Side chain by side chain: a minibinder for Spc19

The starting design is an 83-residue minibinder whose two helices lie against helices of Spc19, a subunit of the DASH complex from Schizosaccharomyces pombe.

Target sequence: MSYLDGLQQCVDSLQISIGTLSSSIDTLESGIHDFPRIKHILKVQRHFNLISEDELSARQAKFEEIVKPILSKAFQRLEDSISSLQRQEDSLKTKYELQEARLDMLKNRPATSAFSVTTESSEQLKAIIAKRQKLVYTLERYTLQLQQKRGH

Starting binder: MEEIKKLIKEIPEIEIEIFEAILKNIRFIIKNLEEELKKVPGKGPEIIEKMKKLVEELKKKAEKFEKILEEFKKKVEELVKEI

This is the structural model for those sequences.
Amino acid sequence: MSYLDGLQQCVDSLQISIGTLSSSIDTLESGIHDFPRIKHILKVQRHFNLISEDELSARQAKFEEIVKPILSKAFQRLEDSISSLQRQEDSLKTKYELQEARLDMLKNRPATSAFSVTTESSEQLKAIIAKRQKLVYTLERYTLQLQQKRGH
Amino acid sequence: MEEIKKLIKEIPEIEIEIFEAILKNIRFIIKNLEEELKKVPGKGPEIIEKMKKLVEELKKKAEKFEKILEEFKKKVEELVKEI
Repeated sequence: MSYLDGLQQCVDSLQISIGTLSSSIDTLESGIHDFPRIKHILKVQRHFNLISEDELSARQAKFEEIVKPILSKAFQRLEDSISSLQRQEDSLKTKYELQEARLDMLKNRPATSAFSVTTESSEQLKAIIAKRQKLVYTLERYTLQLQQKRGH
Repeated sequence: MEEIKKLIKEIPEIEIEIFEAILKNIRFIIKNLEEELKKVPGKGPEIIEKMKKLVEELKKKAEKFEKILEEFKKKVEELVKEI
């Protein structure tokens, strides 16, 4: 790999990183804007005044209808953030694999922290995907329970 | 109902973990590139000057991102209290 090719790869990596942060800022701002509404909905749900069984059931049904799109949005945000992290880690892994091959030819540099960071980040991503999968199962189970309640 | 509350809590907690990993990777990139750019004397070729500009833009975005992430964490903590 030539010096100019290495510099162009750095420029590309920087542009990807800037784009990742821009998307992440938008994702975080979206979540921040949603939280006061979610907080309010949870407060209303927590109020247990003496009311009829029919009114309590109607309030619970309304809560569930309001929350459905919020959860769908939250899962989409999670998917977008996982995709962003995956792309960033793939870019870093490719860069370090090329650097390592070059250094191996030159035998100039201690093989150190750069490889360790890439490996550690990959394991963290796997753990994050596993946690997301558990939440998908939780949502699916809740959806089935809700269908059973409304089915009768 | 408890399942919905669990999802409302745990999704943002995982998002925080993801965003902290992204920030860590970004800081690593900035640190390494700043060290390499210090080795280039004076005003370098066009590609070096472009890299310097992109590093500064990335640093500014990373600072903004970190502030927003801390606000997000604070909002999640408040949300968890309601659960």

The binder's first helix runs mainly along the target stretches from Phe63 to Leu92 and from Ile128 to Tyr142. Its second follows the target from Leu7 to Arg46. The interface is mostly hydrophobic, with scattered salt bridges and hydrogen bonds.

None of these binders has been made or tested, so all structures and outcomes are computed. Each round adds mutations to the parent, the best design so far.

Round 1 grafts asparagine 32 to isoleucine and leucine 33 to asparagine onto the parent, leaving its predicted grip about the same. Binder position 32, previously without a steady partner, now touches the target's Ala114, while position 33 leaves the target's Leu14 for Tyr96. The binder also shifts. Adding one hydrophobic side chain may offset removing another, and neither mutation is kept.

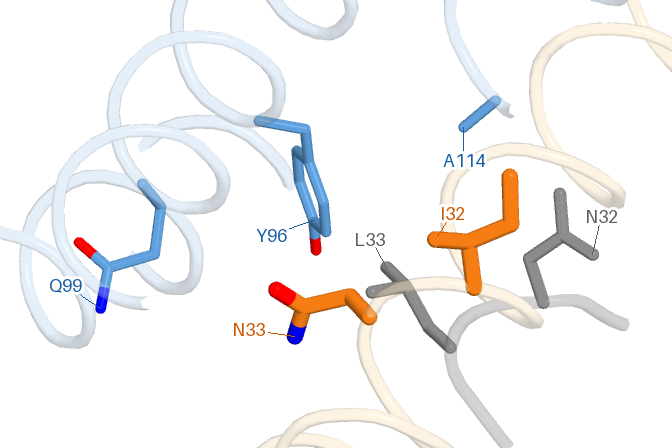
Asparagine 32 to isoleucine and leucine 33 to asparagine, with the old binder overlaid on the new pose, old side chains gray, new ones orange, and target Tyr96, Gln99 and Ala114 blue. Throughout, dashed lines are the polar contacts of just the one model drawn; the text follows the consensus of the predictions, so the two can differ.

After round 2's glutamate 17 to methionine and methionine 51 to valine, predicted affinity is on a par with the parent's. The binder's Met17 gives up a salt bridge to the target's Lys131 but lies against that residue and Ile128. The shorter Val51 only grazes the target's Leu7, Cys10 and Val11, which methionine covers. Neither the bridge nor that packing looks essential, and the parent stays.

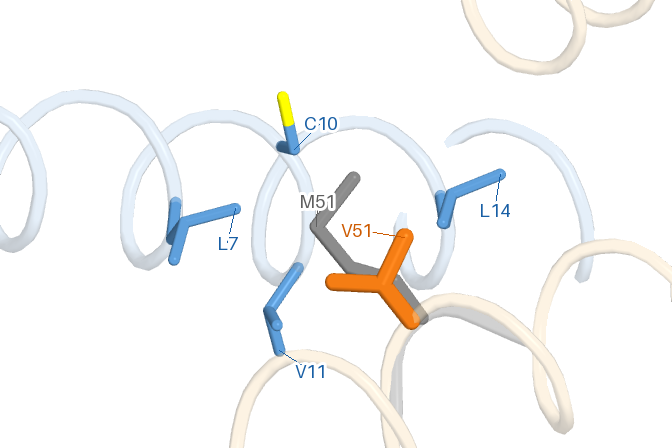
Methionine 51 to valine, beside target Leu7, Cys10, Val11 and Leu14.

The round 3 mutant, isoleucine 22 to tyrosine with leucine 54 to histidine, is expected to bind far less avidly than the parent. In the parent, Ile22 meets the target's Leu85, and Leu54 sits among its Val11, Leu14, Gln15 and Ile18. The mutant cannot be placed reliably, so its contacts offer no explanation. Larger, more polar rings may fit these hydrophobic sites poorly. Both are dropped.

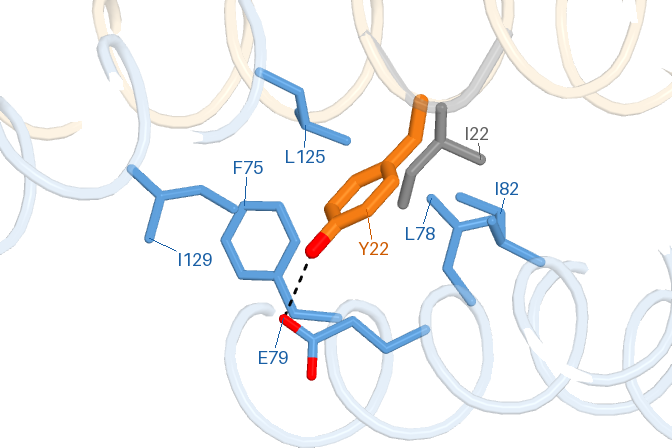
Isoleucine 22 to tyrosine, with the old binder overlaid on the new pose, near target Phe75, Leu78, Ile82 and Leu125.

Once round 4 changes isoleucine 14 to glycine and phenylalanine 72 to tyrosine, the modelled interaction is undermined. The binder's Ile14 fills space between the target's Leu78, Lys131 and Leu135, which glycine largely vacates. Tyr72 retains all of phenylalanine's partners. Glycine is the likelier culprit, since it both removes packing and tends to destabilize helices, though this pairing cannot prove it. The parent stands.

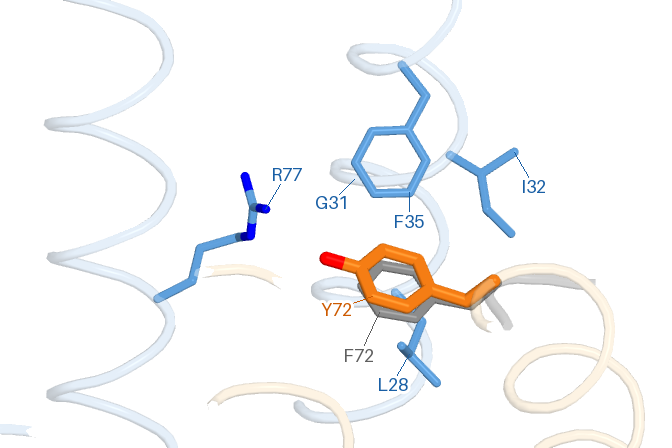
Phenylalanine 72 to tyrosine, among target Leu28, Gly31, Ile32 and Phe35.

By the model's reckoning, round 5's variant, isoleucine 8 to tryptophan with lysine 75 to valine, is a much weaker binder than the parent. Binder position 8 leaves the target's Ile38 for Gln60, Phe63 and Glu64, gaining hydrogen bonds, while Val75 keeps the target's Phe35 but loses Ile32. The whole binder shifts, perhaps to accommodate the bulky indole, and contacts along its second helix give way. The pair is discarded.

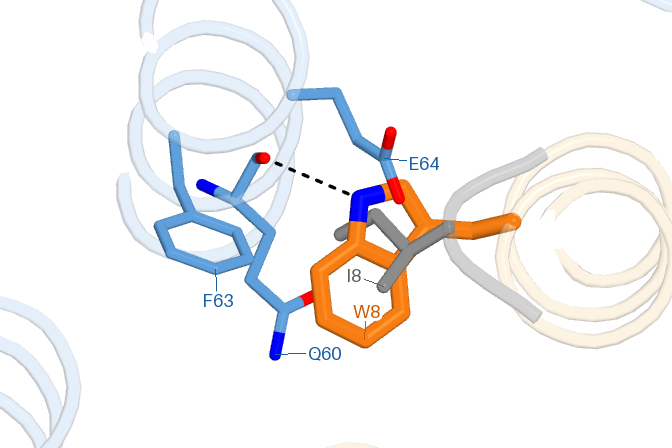
Isoleucine 8 to tryptophan, with the old binder overlaid on the new pose, beside target Gln60, Phe63 and Glu64.

With proline 12 to phenylalanine and isoleucine 68 to tyrosine in round 6, the binder is predicted to grip more loosely than the parent. Phe12 rests on the target's Phe35 and Ile38, where proline makes scant contact, and Tyr68 adds the target's Ile32 to its neighbours. Elsewhere, packing against the target's Cys10, Leu135 and Thr138 is reduced. The rings may buy local contact at the expense of overall fit, and neither is retained.

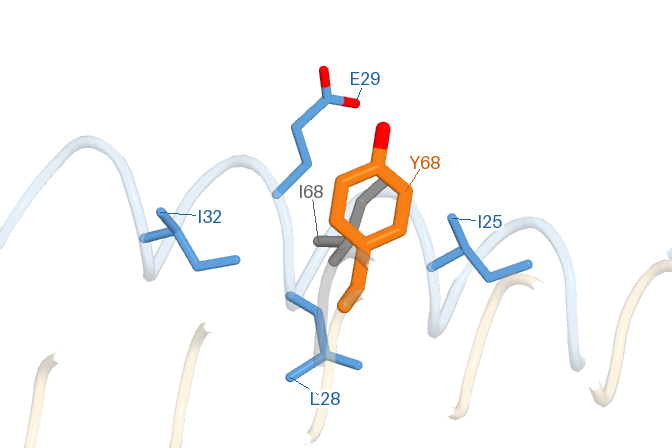
Isoleucine 68 to tyrosine, against target Ile25, Leu28, Glu29 and Ile32.

Round 7 grafts on glutamate 3 to tryptophan and glutamate 17 to alanine, leaving the computed grip essentially unchanged. The binder's Trp3 stays on the target's Tyr142 and trades Thr138 for Leu71 and Leu139. Ala17 loses the target's Ile128 and the Lys131 salt bridge, merely brushing Gln124. A gain may cancel a loss, or both may matter little. The parent remains.

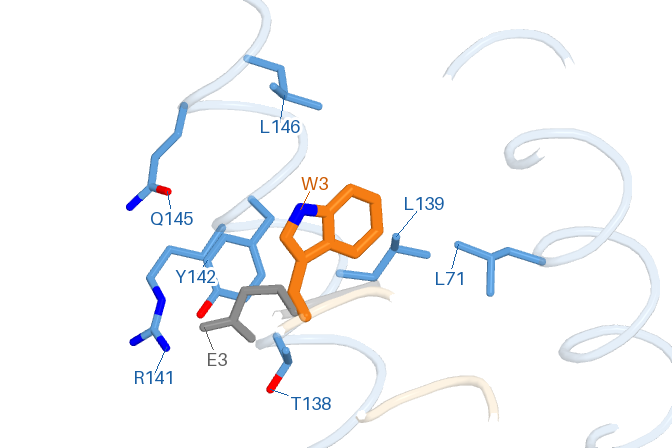
Glutamate 3 to tryptophan, near target Leu71, Thr138, Leu139 and Tyr142.

After asparagine 25 to threonine, leucine 54 to valine and phenylalanine 72 to tryptophan in round 8, the binder shows a slight loss in predicted affinity. Its Thr25 lacks asparagine's hydrogen bond to the target's Gln88. Val54 reaches only Leu14 of the target patch that leucine spans, and Trp72 loses the target's Ile32. Any of these could account for the dip, and none is carried forward.

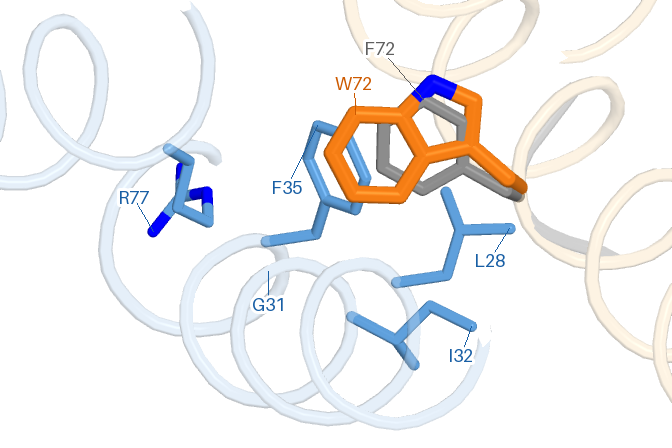
Phenylalanine 72 to tryptophan, beside target Leu28, Gly31, Ile32 and Phe35.

The round 9 mutant, isoleucine 14 to leucine with valine 76 to alanine, is expected to bind more avidly than the parent. The binder's Leu14 keeps the target's Leu78 and Lys131 and exchanges Leu135 for Ile128 and Arg132. Ala76 touches the target's Phe35, as valine does. Leucine branches farther from the backbone than isoleucine, which may suit this pocket, and both new residues favor helices more than the old ones do. Their contributions cannot be separated, and together they form the new parent.

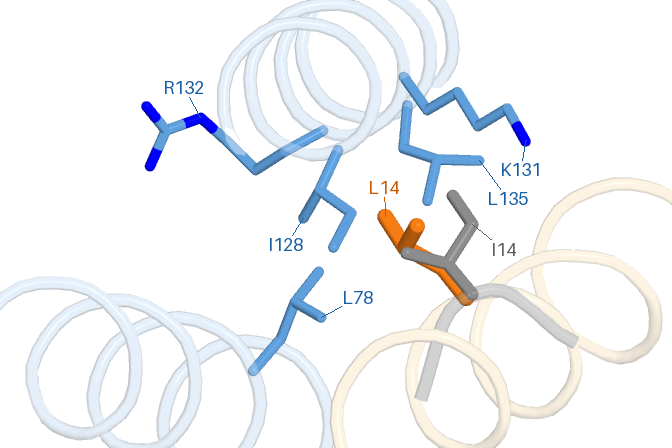
Isoleucine 14 to leucine, among target Leu78, Ile128, Lys131, Arg132 and Leu135.

Once round 10 changes isoleucine 18 to tryptophan, isoleucine 47 to asparagine and phenylalanine 65 to glycine, the predicted interaction is weakened. The binder's Trp18 gains the target's Ser24 but loses Leu85, and Asn47 swaps packing against the target's Val11 for a hydrogen bond to Gln8. Gly65 all but abandons the target's Leu21, Ser24, Ile25 and Leu28. Losing that ring is a plausible cost, though crowding at position 18 could contribute. The parent is kept.

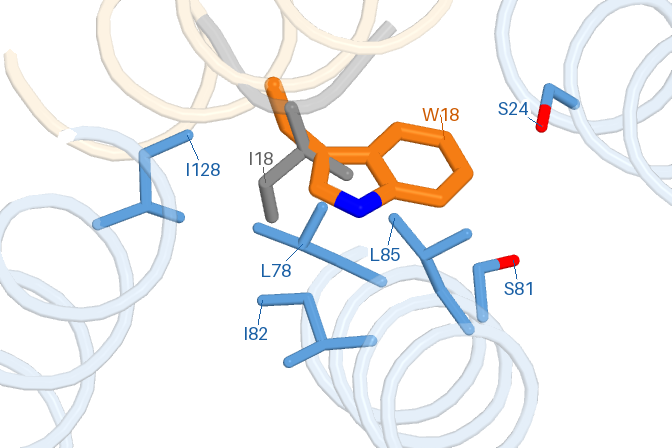
Isoleucine 18 to tryptophan, near target Ser24, Leu78, Ser81, Ile82 and Ile128.

Round 11 combines asparagine 32 to isoleucine, leucine 33 to asparagine and glutamate 36 to isoleucine, and the model rates it a slightly stronger binder than the parent. The binder's Ile32 now leans on the target's Tyr96, while Asn33 hydrogen bonds to that tyrosine and keeps contact with the target's Leu14. Ile36 reaches the target's Leu103, where glutamate has no lasting partner. The first two mutations are neutral in round 1, which hints that a hydrophobic residue at 36 helps, although the parents differ. All three are carried forward.

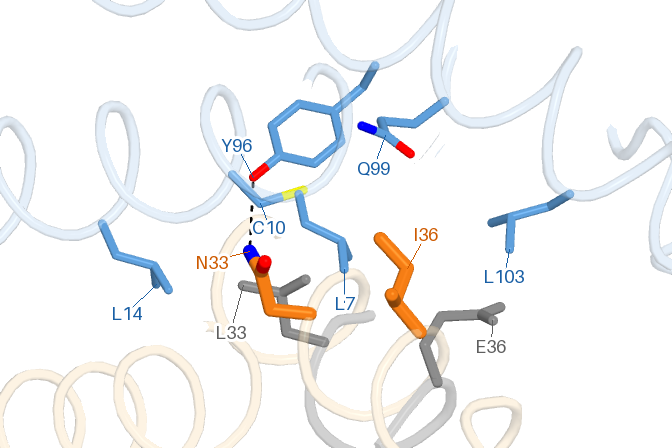
Leucine 33 to asparagine and glutamate 36 to isoleucine, near target Leu14, Tyr96 and Leu103.

With isoleucine 36 to methionine and alanine 76 to isoleucine in round 12, the binder is predicted to grip more tightly than the parent. Its position 36 moves from the target's Leu103 to Cys10, and Ile76 offers the target's Phe35 a larger hydrophobic side chain. Flexible methionine may settle in more easily, or isoleucine may cover the ring better, though round 9 shows that a gain can also accompany a smaller residue at 76. This variant becomes the parent.

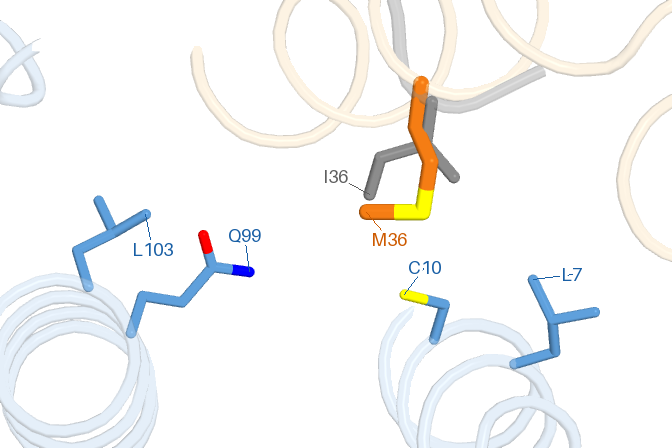
Isoleucine 36 to methionine, near target Leu7, Cys10, Gln99 and Leu103.

Grafting isoleucine 47 to lysine and lysine 61 to methionine onto the parent in round 13 leaves its modelled grip much the same. Lys47 loses the target's Val11 but hydrogen bonds to Gln8. Met61 keeps the target's Ile18 and Leu21 and replaces a hydrogen bond to Ser22 with simple packing. Lysine's long carbon stem can apparently do much of a hydrophobic residue's work at these sites. Neither mutation is adopted.

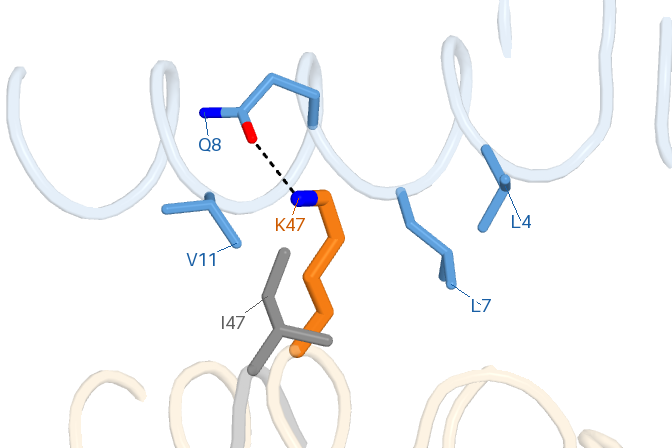
Isoleucine 47 to lysine, beside target Leu4, Leu7, Gln8 and Val11.

After round 14's isoleucine 18 to lysine, phenylalanine 65 to leucine and leucine 79 to tryptophan, the binder shows a large loss in predicted affinity. The parent's Ile18 nestles among the target's Leu78, Ser81, Ile82 and Ile128, its Phe65 covers the patch around Ile25, and its Leu79 meets Phe35, Ile38 and Lys39. No trustworthy pose emerges for the mutant, so the cause is uncertain. Burying a charge at position 18 would probably be costly, and the size changes may add to that. The parent stays.

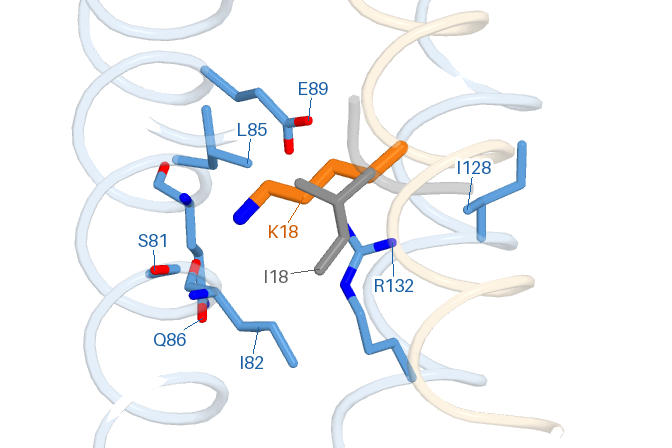
Isoleucine 18 to lysine, near target Ser81, Ile82, Leu85 and Ile128.

The round 15 mutant, phenylalanine 28 to glutamate with isoleucine 47 to glutamate, is expected to bind much as the parent does. The binder's Glu28 preserves contact with the target's Leu92 and Val117 and adds a hydrogen bond to Tyr96. Glu47 keeps the target's Leu7 but loses Gln8 and Val11. Both sites may be exposed enough for a charge to stay in water. The mutations are set aside.

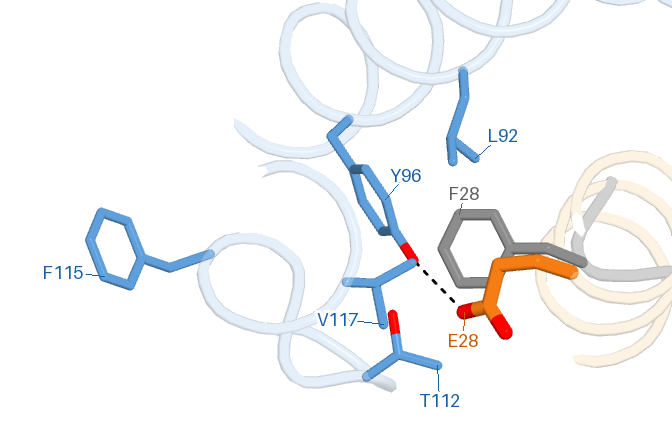
Phenylalanine 28 to glutamate, beside target Leu92, Tyr96 and Val117.

By the model's reckoning, round 16's variant, valine 55 to leucine with alanine 62 to lysine, is about as good a binder as the parent. Despite its size, Leu55 touches the target's Leu14 more lightly than valine does. Lys62, like alanine, only skims the target's Leu21. Neither position seems to turn extra length into useful packing, and the parent is unchanged.

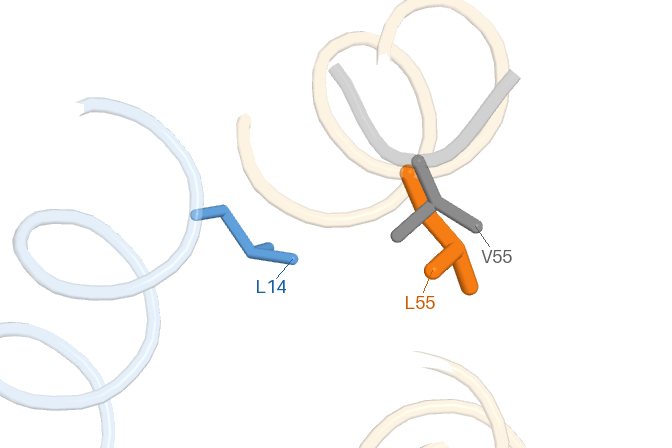
Valine 55 to leucine, next to target Leu14.

Once round 17 changes glutamate 71 to asparagine and phenylalanine 72 to tyrosine, the predicted interaction is roughly preserved. The binder's Asn71 draws back from the target's Ile32, while Tyr72 covers the target's Leu28, Gly31, Ile32 and Phe35 just as phenylalanine does. The added hydroxyl appears tolerated, which strengthens the case against glycine 14 in round 4. The parent is retained.

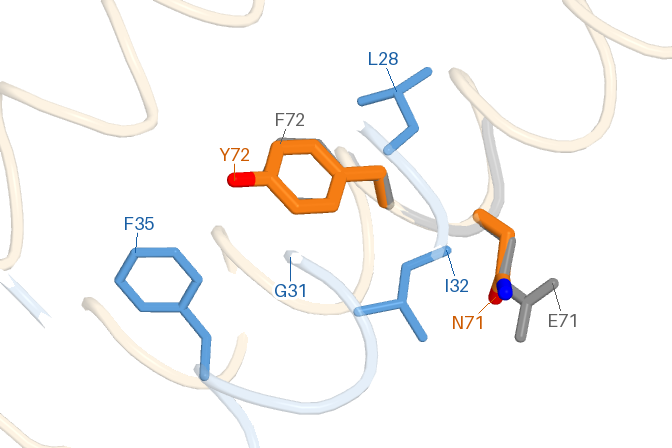
Glutamate 71 to asparagine and phenylalanine 72 to tyrosine, against target Leu28, Gly31, Ile32 and Phe35.

With leucine 7 to methionine, phenylalanine 19 to leucine and asparagine 25 to tyrosine in round 18, the binder's predicted grip is probably looser than the parent's. Its Met7 keeps leucine's partners, while Leu19 loses the target's Thr27. Tyr25 spreads onto the target's Leu85 and Glu89 but forfeits hydrogen bonds to Gln88 and Ser121. As in round 8, lost hydrogen bonding at position 25 may matter, though neither round isolates it. These mutations are left out.

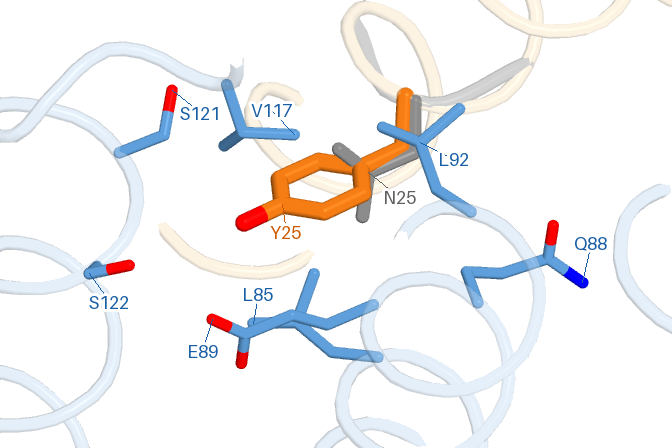
Asparagine 25 to tyrosine, among target Leu85, Gln88, Glu89, Leu92 and Ser121.

The best design overall is the one from round 12, predicted to bind far better than the start and with a confidently modelled interface. Relative to the start, it carries isoleucine 14 to leucine, asparagine 32 to isoleucine, leucine 33 to asparagine, glutamate 36 to methionine and valine 76 to isoleucine.

Final binder: MEEIKKLIKEIPELEIEIFEAILKNIRFIIKINEEMLKKVPGKGPEIIEKMKKLVEELKKKAEKFEKILEEFKKKIEELVKEI

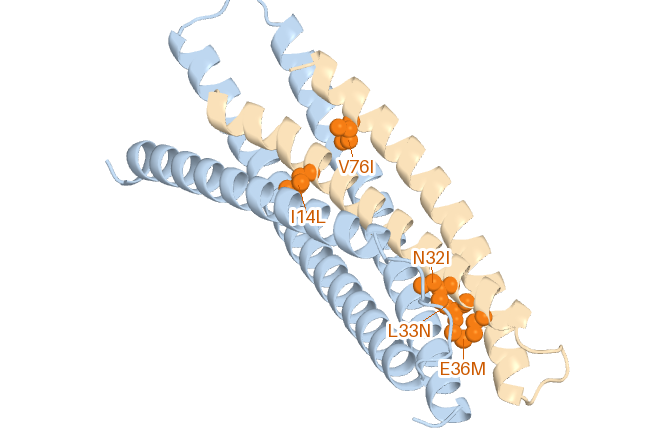
The whole final complex, with the target pale blue, the binder pale orange and side chains that differ from the start as orange spheres.

For this target, the predictions favor a long hydrophobic face with closely matched side chain sizes. On the binder's first helix, that means aliphatic residues at 8, 14, 18 and 22, with leucine at 14 and isoleucine at 18 sitting between the target's Leu78 and Ile128. Asparagine at 25 supplies hydrogen bonds to the target's Gln88 and Ser121, and methionine at 36 extends the face to its Cys10. On the second helix, they favor leucine at 54 by the target's Val11 and Leu14, phenylalanine at 65 over its Leu21 and Ile25, and phenylalanine or tyrosine at 72 with isoleucine at 76 against its Phe35.

Binder positions 3, 17, 28 and 47 appear forgiving, accepting either charged or hydrophobic residues. Because the mutations come in groups, each single-site preference is an inference. With that caveat, the predictions argue against glycine at 14 or 65, a charge at 18, and new rings at 8, 12, 18, 22, 54, 68 or 79, even where a ring seems to offer more local contact.